The starting design is a nanobody, a single antibody domain of 122 residues, and its target is a DUF429 domain-containing protein from Pontibacter. Every structure and every verdict on binding given here is computed; none has been measured in a laboratory. Residues are numbered sequentially along each chain as shown.

Target sequence: MDDTHMGIDFGAKLAGTTAVAMVRDGALRLWQSEKGKDADSWLLYLIAELQPKVIFLDAPLSLPKVYAREAFTTASDFFYRQADREVQAMSPMFIGGLTARAIKLRTQLAAQGIAVLETYPSQANRLLFPHLQGYKKSLAALPTYAGALQGLLSCPLPIPPANWHQVDAILAWNSSYRHLHHQAILYGDPKEGVVIV
Starting design: QVQLQESGGGSVQAGGSLTLSCAASGYPFSFLNIGWFRQAPGKENEGVAAITGKGGITTYADSVKGRFTISRDNAKDTVYLRMNSLKPEDTAIYYCASGIDDEEVDDGEEYWGQGTQVTVSS

In silico complex, binder last:
């Protein structure tokens, strides 16, 4: 049950910052892309090996509603989705290259019967750890976060996260866990795209 | 760290023209997608126009199409918003904002200028 879903922090293609979290053998495992190598090809290979049914992806998977072909939309914001404003996320239009790659990935995986849903680890952090400091600001805070995650997660985390990308992958995984257990919070307009935490 | 500085705001009669500038520094300019936003008193911030770093692809809000032109000068690391046929409802503080779109770098930050006032009197 809890070994069928995957969390992904989706990074820049060549930065080595795409991280994956998924349960294997009763424990949450972590993978990360390599700097200078195509993270999208690596990610597709890893997904083919691990065979998740549901993926929670930390990247925009839709555009503001004004770009829809619907004849009756009254939306006027071409930079921000309602979800972006609700979770204080960056506009997908400012990172168009990453947004395009994420949507392409979802489309490819949907053809294989794999559901890809959007999540936002920064909102998960605000929701789950409102009293912790240093999230994505200092590596010195990483051991505190590793401990907090171990206390939160429904499964062991035998290897602590080595960086904030791995923390975000774990938070994305936890949002998929919450979703499957009817505990998630939805942000945004379903007709535009929602962020699930 | 990207820094953005707007200039060129001022007062003008309806039907007049202004050109706003957004000077960027702190990151190679070709990786910056830059947009103009505006906020009138008591109203929400709205997007006006945007231009991508690569390809120079432009987009415009329906309310300004045909009147406003966004452009970029890569030699000066500057984005311009030429505003023609100005209307009183164009009165607002205008901001430029940017994100870094680079395949080798994750940044994840939005960078905002301090704003420049545009006032269009009837």
């Amino acid at each position: 049950m809890d070994d069928t879903h995957m969390g992904i922090d989706f990074g820049a293609k060549l930065a080595g910052t795409t991280a994956v979290a998924m349960v294997r053998d009763g424990a949450l495992r972590l993978w990360q892309s390599e700097k200078g190598k195509d993270a999208d090809s690596w990610l597709l290979y890893l997904i083919a090996e691990l065979q998740p049914k549901v993926i929670f992806l930390d990247a925009p998977l839709s555009l503001p509603k004004v770009y829809a072909r619907e004849a009756f939309t009254t939306a006027s914001d071409f930079f921000y989705r309602q979800a972006d404003r609700e979770v204080q996320a960056m506009s997908p239009m400012f990172i168009g290259g990453l947004t395009a790659r994420a949507i392409k990935l979802r489309t490819q995986l949907a053809a294989q019967g794999i559901a890809v849903l959007e999540t936002y680890p920064s909102q998960a952090n605000r929701l789950l750890f409102p009293h912790l400091q240093g999230y994505k600001k200092s590596l010195a805070a990483l051991p505190t976060y590793a401990g907090a995650l171990q206390g939160l997660l429904s499964c062991p985390l035998p290897i602590p996260p080595a960086n904030w990308h791995q923390v975000d992958a774990i938070l994305a995984w936890n949002s998929s866990y919450r979703h499957l257990h009817h505990q998630a919070i939805l942000y945004g307009d379903p007709k535009e795209g929602v962020v699930i935490v | 760290q990207v820094q953005l500085q707007e200039s060129g705001g001022g007062s003008v009669q309806a039907g007049g023209s202004l050109t706003l500038s957004c000077a960027a520094s702190g990151y190679p300019f070709s990786f910056l997608n830059i947009g103009w936003f505006r906020q009138a008193p008591g109203k929400e911030n709205e997007g006006v126009a945007a231009i991508t770093g690569k390809g120079g692809i432009t987009t415009y809000a329906d309310s300004v199409k045909g009147r406003f032109t966004i452009s970029r000068d890569n030699a000066k690391d500057t984005v311009y918003l030429r505003m023609n046929s100005l209307k009183p409802e164009d009165t607002a503080i205008y901001y430029c904002a940017s994100g870094i779109d680079d395949e080798e770098v994750d940044d994840g930050e939005e960078y905002w200028g301090q704003g420049t006032q545009v006032t269009v009197s009837s």

In the predicted complex, the nanobody's long third loop (CDR3) does most of the work. Its Asp101, Glu103, Glu104, Asp106 and Glu110 lie along target loops running from Gly11 to Thr17 and from Met90 to Gly97. Asn33 in the first loop (CDR1) and framework Phe37 meet target Phe94, while Ala50 and Thr59 of the second loop (CDR2) rest on target Phe79 and Phe78. Each step below is compared with the best design so far, which at first is this one.

Q: Binder Glu103, in CDR3, pairs backbone to backbone with target Lys13 and Leu14, and its side chain lies against Lys13. What does E103F do?

A: It is predicted to destabilize the complex strongly, so the starting design stays the best so far. The model no longer places the binder with confidence, so no new contacts can be read. A likely reason is that Phe swaps a negative charge beside the positive Lys13 for a greasy ring.

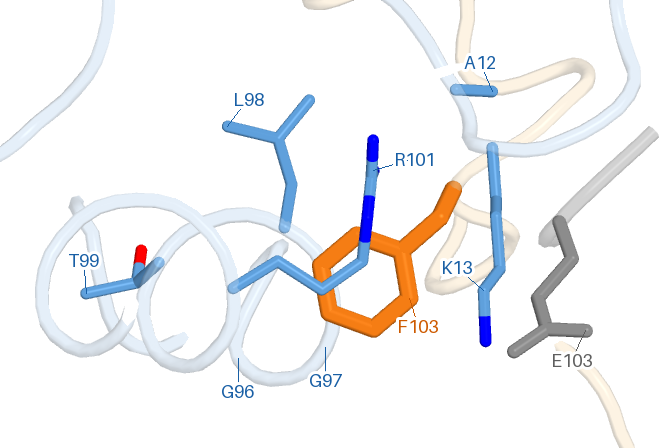
Close-up of E103F laid onto the earlier design's pose, old side chain gray, new one orange and target residues blue, including Lys13 and Gly96. Only one of the repeated predictions is pictured each time, with dashes for its possible hydrogen bonds; a bond that most other predictions lack is treated as absent in the text.

Q: Binder Gly35, in CDR1, only grazes target Phe79 and Phe94. Asp106, in CDR3, sits against Gly11, Ala12 and Thr17, with hydrogen bonds to Thr17 and to the backbone of Ala12. What do G35K and D106R do together?

A: The pair is far inferior by the score and is not kept. Its placement is uncertain, so the fate of the old contacts is unknown. Two large, positive side chains replace a tiny one and a negative one, which probably suits neither spot, but the changes came together and neither can be blamed alone.

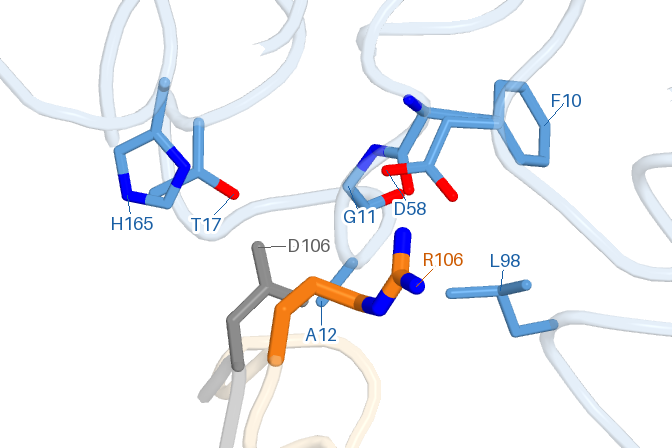
Close-up of D106R laid onto the earlier design's pose, with target residues including Gly11, Ala12, Thr17 and Asp58.

Q: Binder Asn33 touches target Phe94 and hydrogen-bonds to its backbone. Glu110, near the end of CDR3, hydrogen-bonds to Tyr80 and to the backbone of Ser91, and also touches Met90 and Phe94. What do N33L and E110M do together?

A: They are predicted to destabilize the complex by a wide margin, and the best design so far is unchanged. Neither new side chain can form the hydrogen bonds that Asn33 and Glu110 made, a plausible cause, though the model gives no trustworthy pose and the two effects cannot be separated.

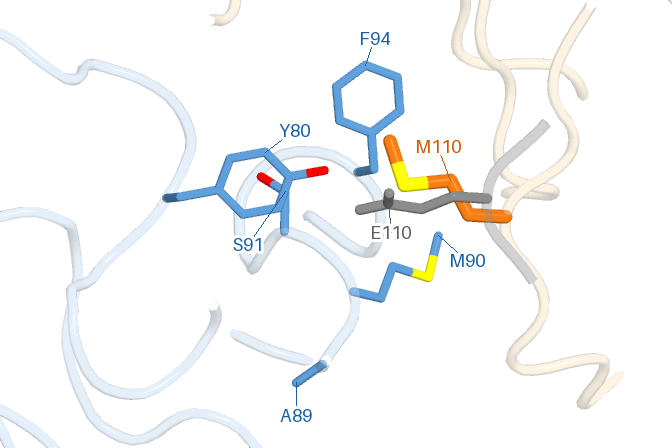
Close-up of E110M, with target residues including Tyr80, Met90, Ser91 and Phe94.

Q: Back at binder Glu103, beside target Lys13, what does the smaller greasy side chain of E103V do?

A: By the score it is far inferior, and it is dropped. Again the pose is too uncertain to read. Val is much smaller than Phe, yet both fare badly here; what they share is the loss of charge next to Lys13, which may be what matters.

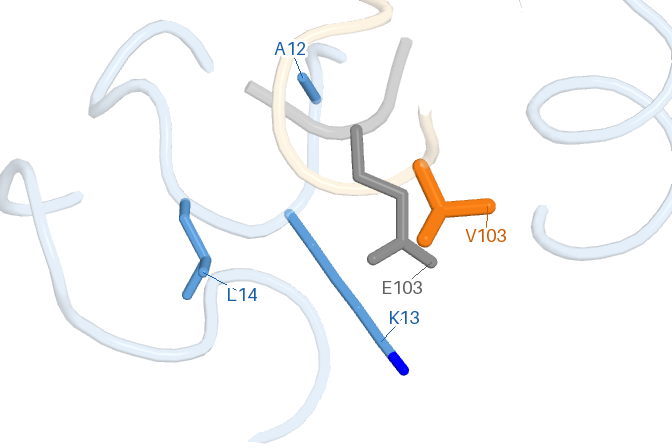
Close-up of E103V, with target residues Ala12, Lys13 and Leu14.

Q: D106N alters binder Asp106 alone, keeping its size almost the same but removing its negative charge. How does it fare against target Gly11, Ala12 and Thr17?

A: Badly: the complex is predicted to be strongly destabilized, and Asp106 stays. Asn can still hydrogen-bond, so the charge itself seems important, although without a confident pose the contacts cannot confirm it.

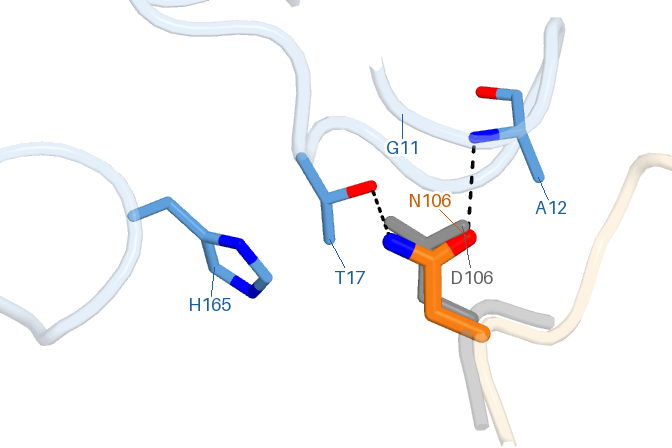
Close-up of D106N, with target residues Gly11, Ala12, Thr17 and His165.

Q: What happens when binder Asn33 and Glu110, the polar pair around target Phe94, become N33I and E110L?

A: This step is far inferior by the score, and both original residues remain. Ile and Leu, like the earlier Leu and Met, cannot replace side-chain hydrogen bonds to the target, which would fit the result. The binder's placement is once more unreliable, and the changes are still untested apart.

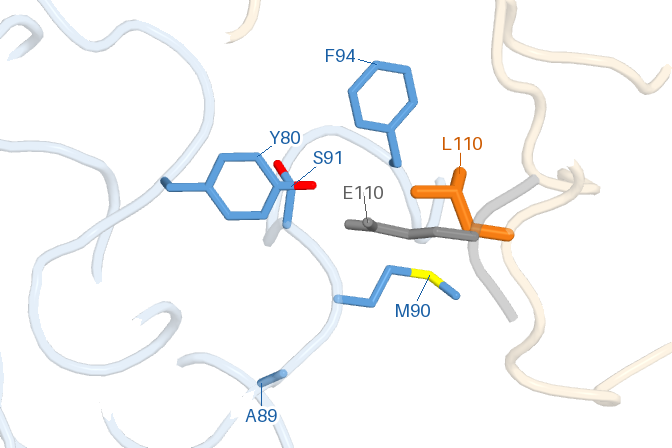
Close-up of E110L, with target residues including Tyr80, Met90, Ser91 and Phe94.

Q: Binder Gly108, in CDR3, has only a slight contact with target Met90. What does G108K do?

A: It is predicted to stabilize the complex and becomes the best design so far. Lys108 forms a salt bridge with target Asp9 and a hydrogen bond to the backbone of Phe10, while Asp106 loses its hydrogen bond to the backbone of Ala12. Opposite charges meeting at Asp9 probably outweigh that loss.

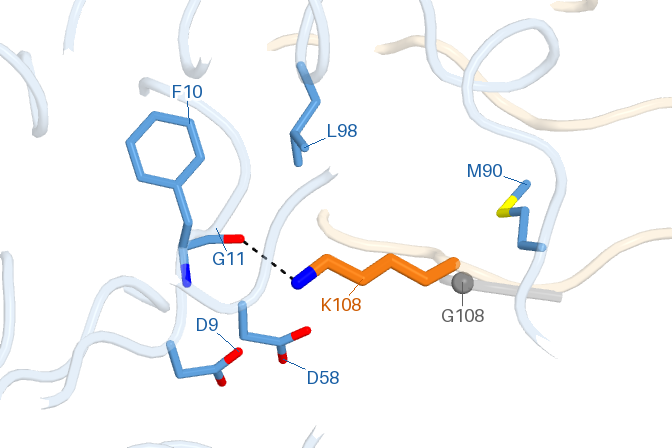
Close-up of G108K, with target residues including Asp9, Phe10, Asp58 and Met90.

Q: With Lys108 in place, binder Glu103 and its neighbor Glu104, which lies against target Leu14, are both shortened: E103D and E104D. What is the effect?

A: By the score the pair is level with the best design so far, so it is not carried forward. The backbone pairing with Lys13 and Leu14 survives, Asp104 still touches Leu14, and Thr59 gains contact with Tyr67. Keeping both negative charges may be why so little changes.

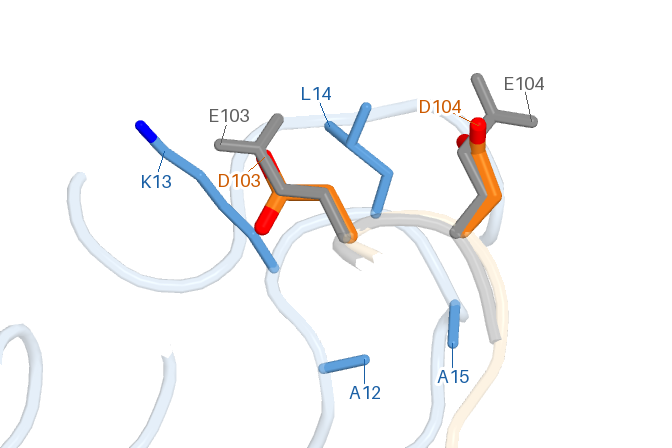
Close-up of E103D and E104D, with target residues Ala12, Lys13, Leu14 and Ala15.

Q: What does E103D do by itself, with binder Glu104 left alone?

A: It is predicted to leave the stability of the complex about the same, and Glu103 stays for now. Asp103 keeps the backbone pairing with target Lys13 and Leu14 and the contact with Lys13. Unlike Phe or Val, Asp preserves the negative charge, a likely reason it is tolerated.

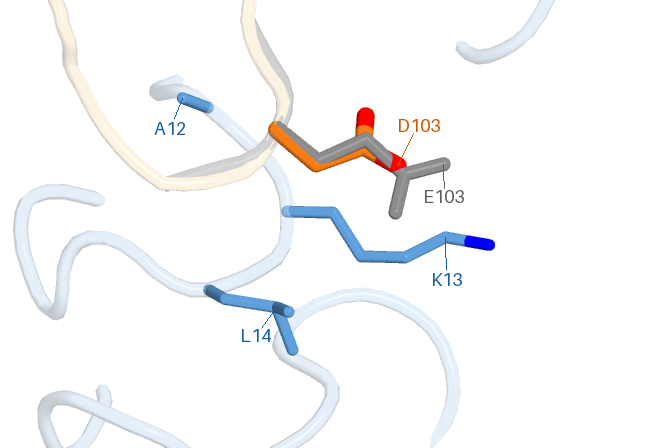
Close-up of E103D, with target residues Ala12, Lys13 and Leu14.

Q: Binder Gly99, early in CDR3, lightly touches target Met90 and Phe94. What does G99W do?

A: It is far inferior by the score and is rejected. Trp99 does settle against Met90 and Phe94, and Ala50 reaches Phe94, but Asn33 loses both its contact with Phe94 and its hydrogen bond there, and Ala97 also leaves Phe94. The bulky ring probably displaces its neighbors.

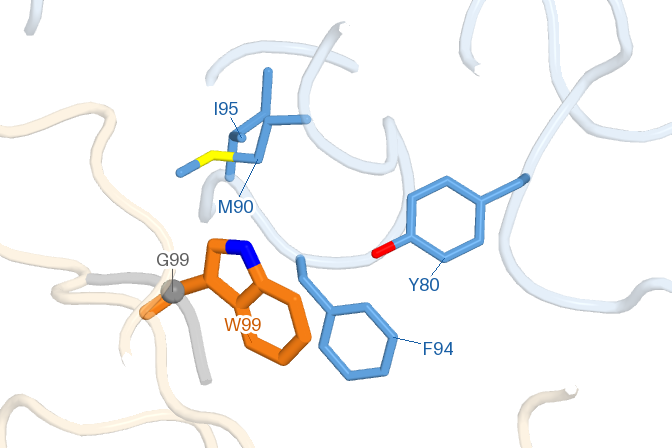
Close-up of G99W, with target residues Tyr80, Met90, Phe94 and Ile95.

Q: Binder Val105, in CDR3, makes only faint contact with target Ala12 and Ala15. What does V105Y do?

A: The score hardly moves, so this change is not adopted. Tyr105 touches the same two alanines just as faintly. A side chain with so little contact, before or after, probably has little influence.

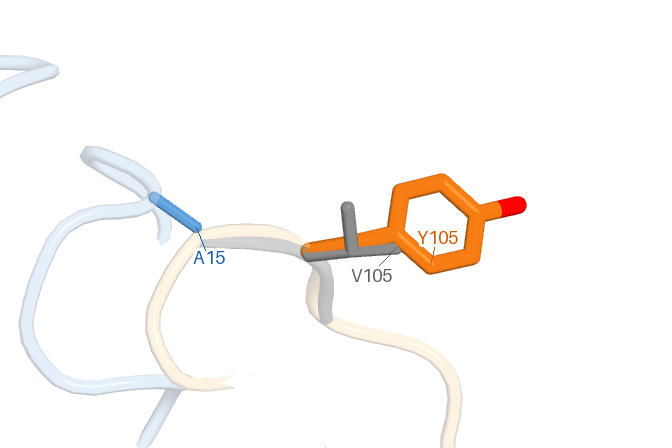
Close-up of V105Y, with target residue Ala15.

Q: What do G35L, near target Phe79 and Phe94, and D106Y, near Gly11 and Thr17, do together?

A: They are predicted to destabilize the complex strongly, leaving the best design so far in place. Leu35 now rests on Phe79 and Phe94, and Tyr106 on Gly11, Thr17 and His165. In exchange, the hydrogen bond to Thr17 disappears, Asn33 leaves Phe94 and Glu110 leaves Tyr80. Added bulk may force these shifts, but the pair does not show which change is responsible.

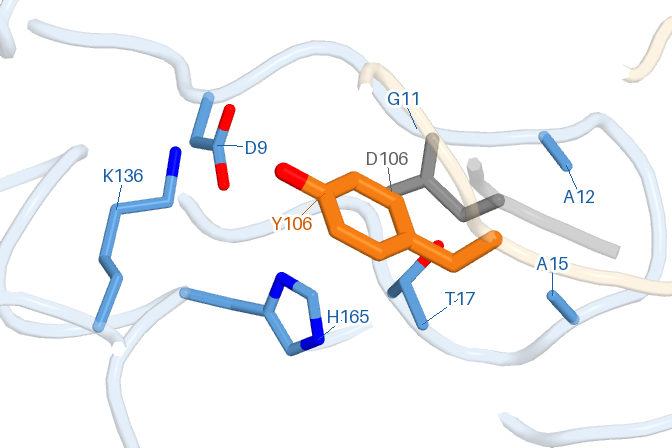
Close-up of D106Y, with target residues including Gly11, Thr17 and His165.

Q: Binder Asp101, in CDR3, touches target Ile95 and hydrogen-bonds to the backbone of Gly96 and Gly97; Lys108 holds Asp9. What do D101L and K108P do together?

A: The combination is far inferior by the score and goes no further. Leu cannot make Asp101's side-chain hydrogen bonds, and Pro has no charge to offer Asp9, so either loss could hurt. The pose is not reliable enough to say more.

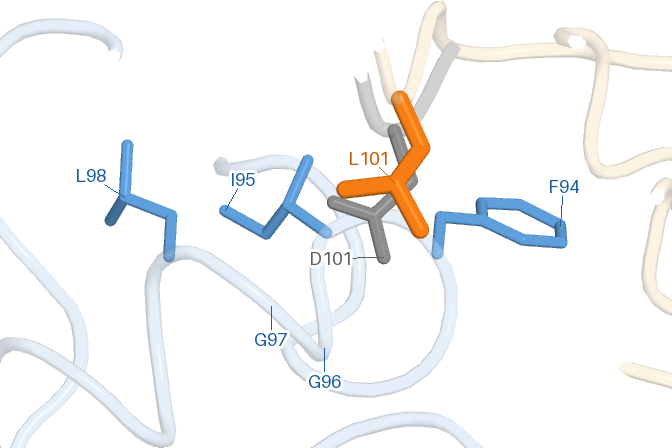
Close-up of D101L, with target residues including Ile95, Gly96 and Gly97.

Q: What do D101T, facing target Gly96 and Gly97, and D106H, facing Gly11 and Thr17, do together?

A: A large predicted destabilization follows, and both aspartates are retained. Two negative charges are lost at once, which may explain it, but the binder's position is again unsettled and the two effects are not separated.

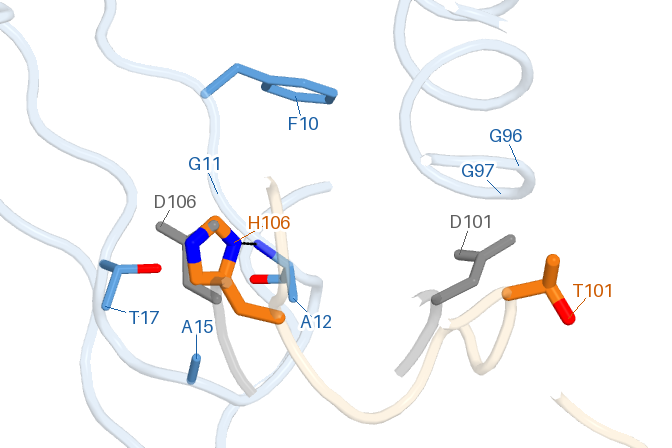
Close-up of D106H and D101T, with target residues including Gly11, Thr17, Gly96 and Gly97.

Q: What do E103D, beside target Lys13, and V105Y, near Ala12 and Ala15, do when combined?

A: Together they are superior by the score, and the pair joins Lys108 in the best design so far. Yet the contacts are the same as before: Asp103 keeps its backbone pairing and its touch on Lys13, and Tyr105 still only brushes the alanines. Nothing in them explains the gain, and each change alone was neutral.

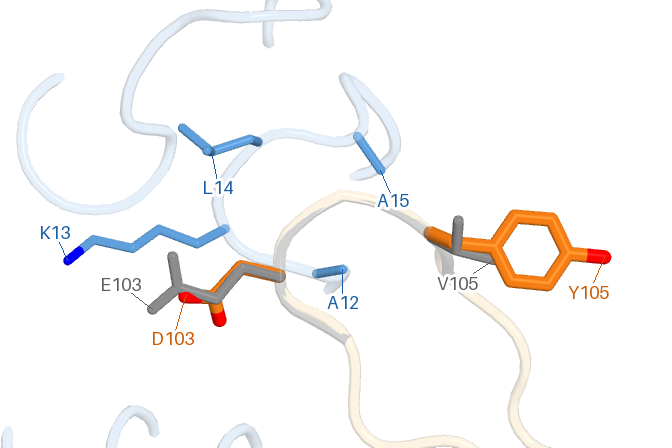
Close-up of E103D and V105Y, with target residues Ala12, Lys13, Leu14 and Ala15.

Q: Binder Tyr105 becomes Thr and Glu110, beside target Tyr80 and Ser91, becomes Gln: Y105T and E110Q. What is the result?

A: The complex is predicted to be much less stable, so Tyr105 and Glu110 stay. Gln is close to Glu in size and still polar, so the missing negative charge is a possible cause. With no dependable pose and two changes at once, that remains a guess.

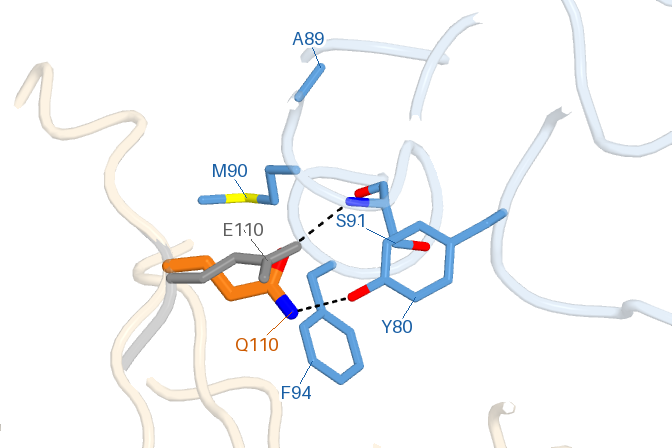
Close-up of E110Q, with target residues including Tyr80, Met90, Ser91 and Phe94.

Q: Binder Ala50, in CDR2, lies against target Phe79. What does A50L do?

A: It is predicted to stabilize the complex and is carried forward. Leu50 keeps Phe79 and adds contact with Phe94. A larger greasy side chain between two aromatic rings probably buries more nonpolar surface.

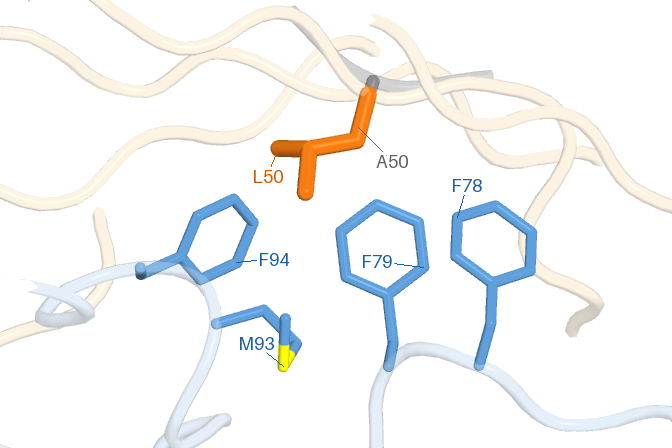
Close-up of A50L, with target residues Phe78, Phe79, Met93 and Phe94.

Q: Binder Ala97, at the start of CDR3, touches target Phe94. What does A97W do?

A: It is far inferior by the score, and Ala97 stays. Trp97 still meets Phe94, but Asn33 loses its contact there, and Asp101 loses Ile95 and its hydrogen bond to the backbone of Gly96. The large ring probably crowds out better-placed neighbors.

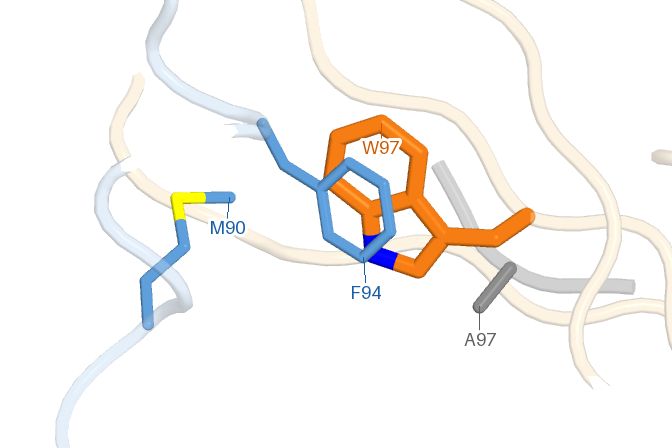
Close-up of A97W, with target residues Met90 and Phe94.

The overall best is therefore the design carrying G108K, E103D, V105Y and A50L, predicted to be far superior to the start.

Final design: QVQLQESGGGSVQAGGSLTLSCAASGYPFSFLNIGWFRQAPGKENEGVALITGKGGITTYADSVKGRFTISRDNAKDTVYLRMNSLKPEDTAIYYCASGIDDDEYDDKEEYWGQGTQVTVSS

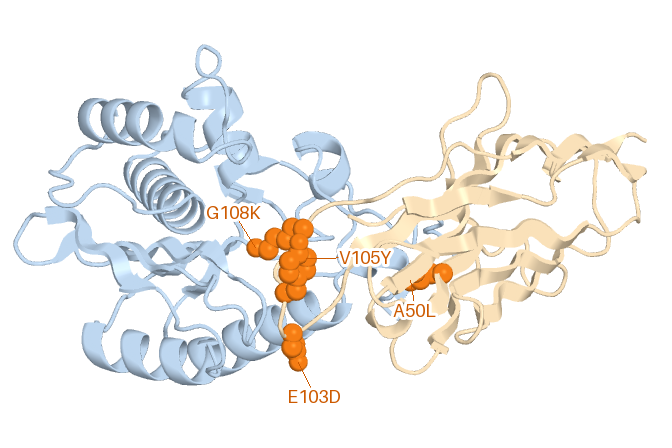
The whole final complex, target pale blue and binder pale orange, with the side chains that differ from the start as orange spheres.

What does this target want from a binder? The predictions favor a CDR3 rich in well-placed charge. Position 106 wants Asp: even Asn, tested alone, fares far worse. Position 103 wants a negative side chain beside target Lys13; Glu and Asp both serve, while Phe and Val do not. Position 108 favors Lys, which reaches target Asp9.

Asn33, Asp101 and Glu110 are best kept for their hydrogen bonds to the target, though with less certainty, because they were changed only in company. Position 105 accepts Val or Tyr, and the gain from Tyr appeared only alongside Asp103.

Around target Phe79 and Phe94, a medium-sized greasy side chain helps at position 50, but Trp at 97 or 99 costs neighboring contacts. Gly35 is best left small, with the caution that it was never altered alone. The broad lesson is to avoid removing charge from CDR3 where it faces the target, and to add bulk only where neighbors can keep their hold.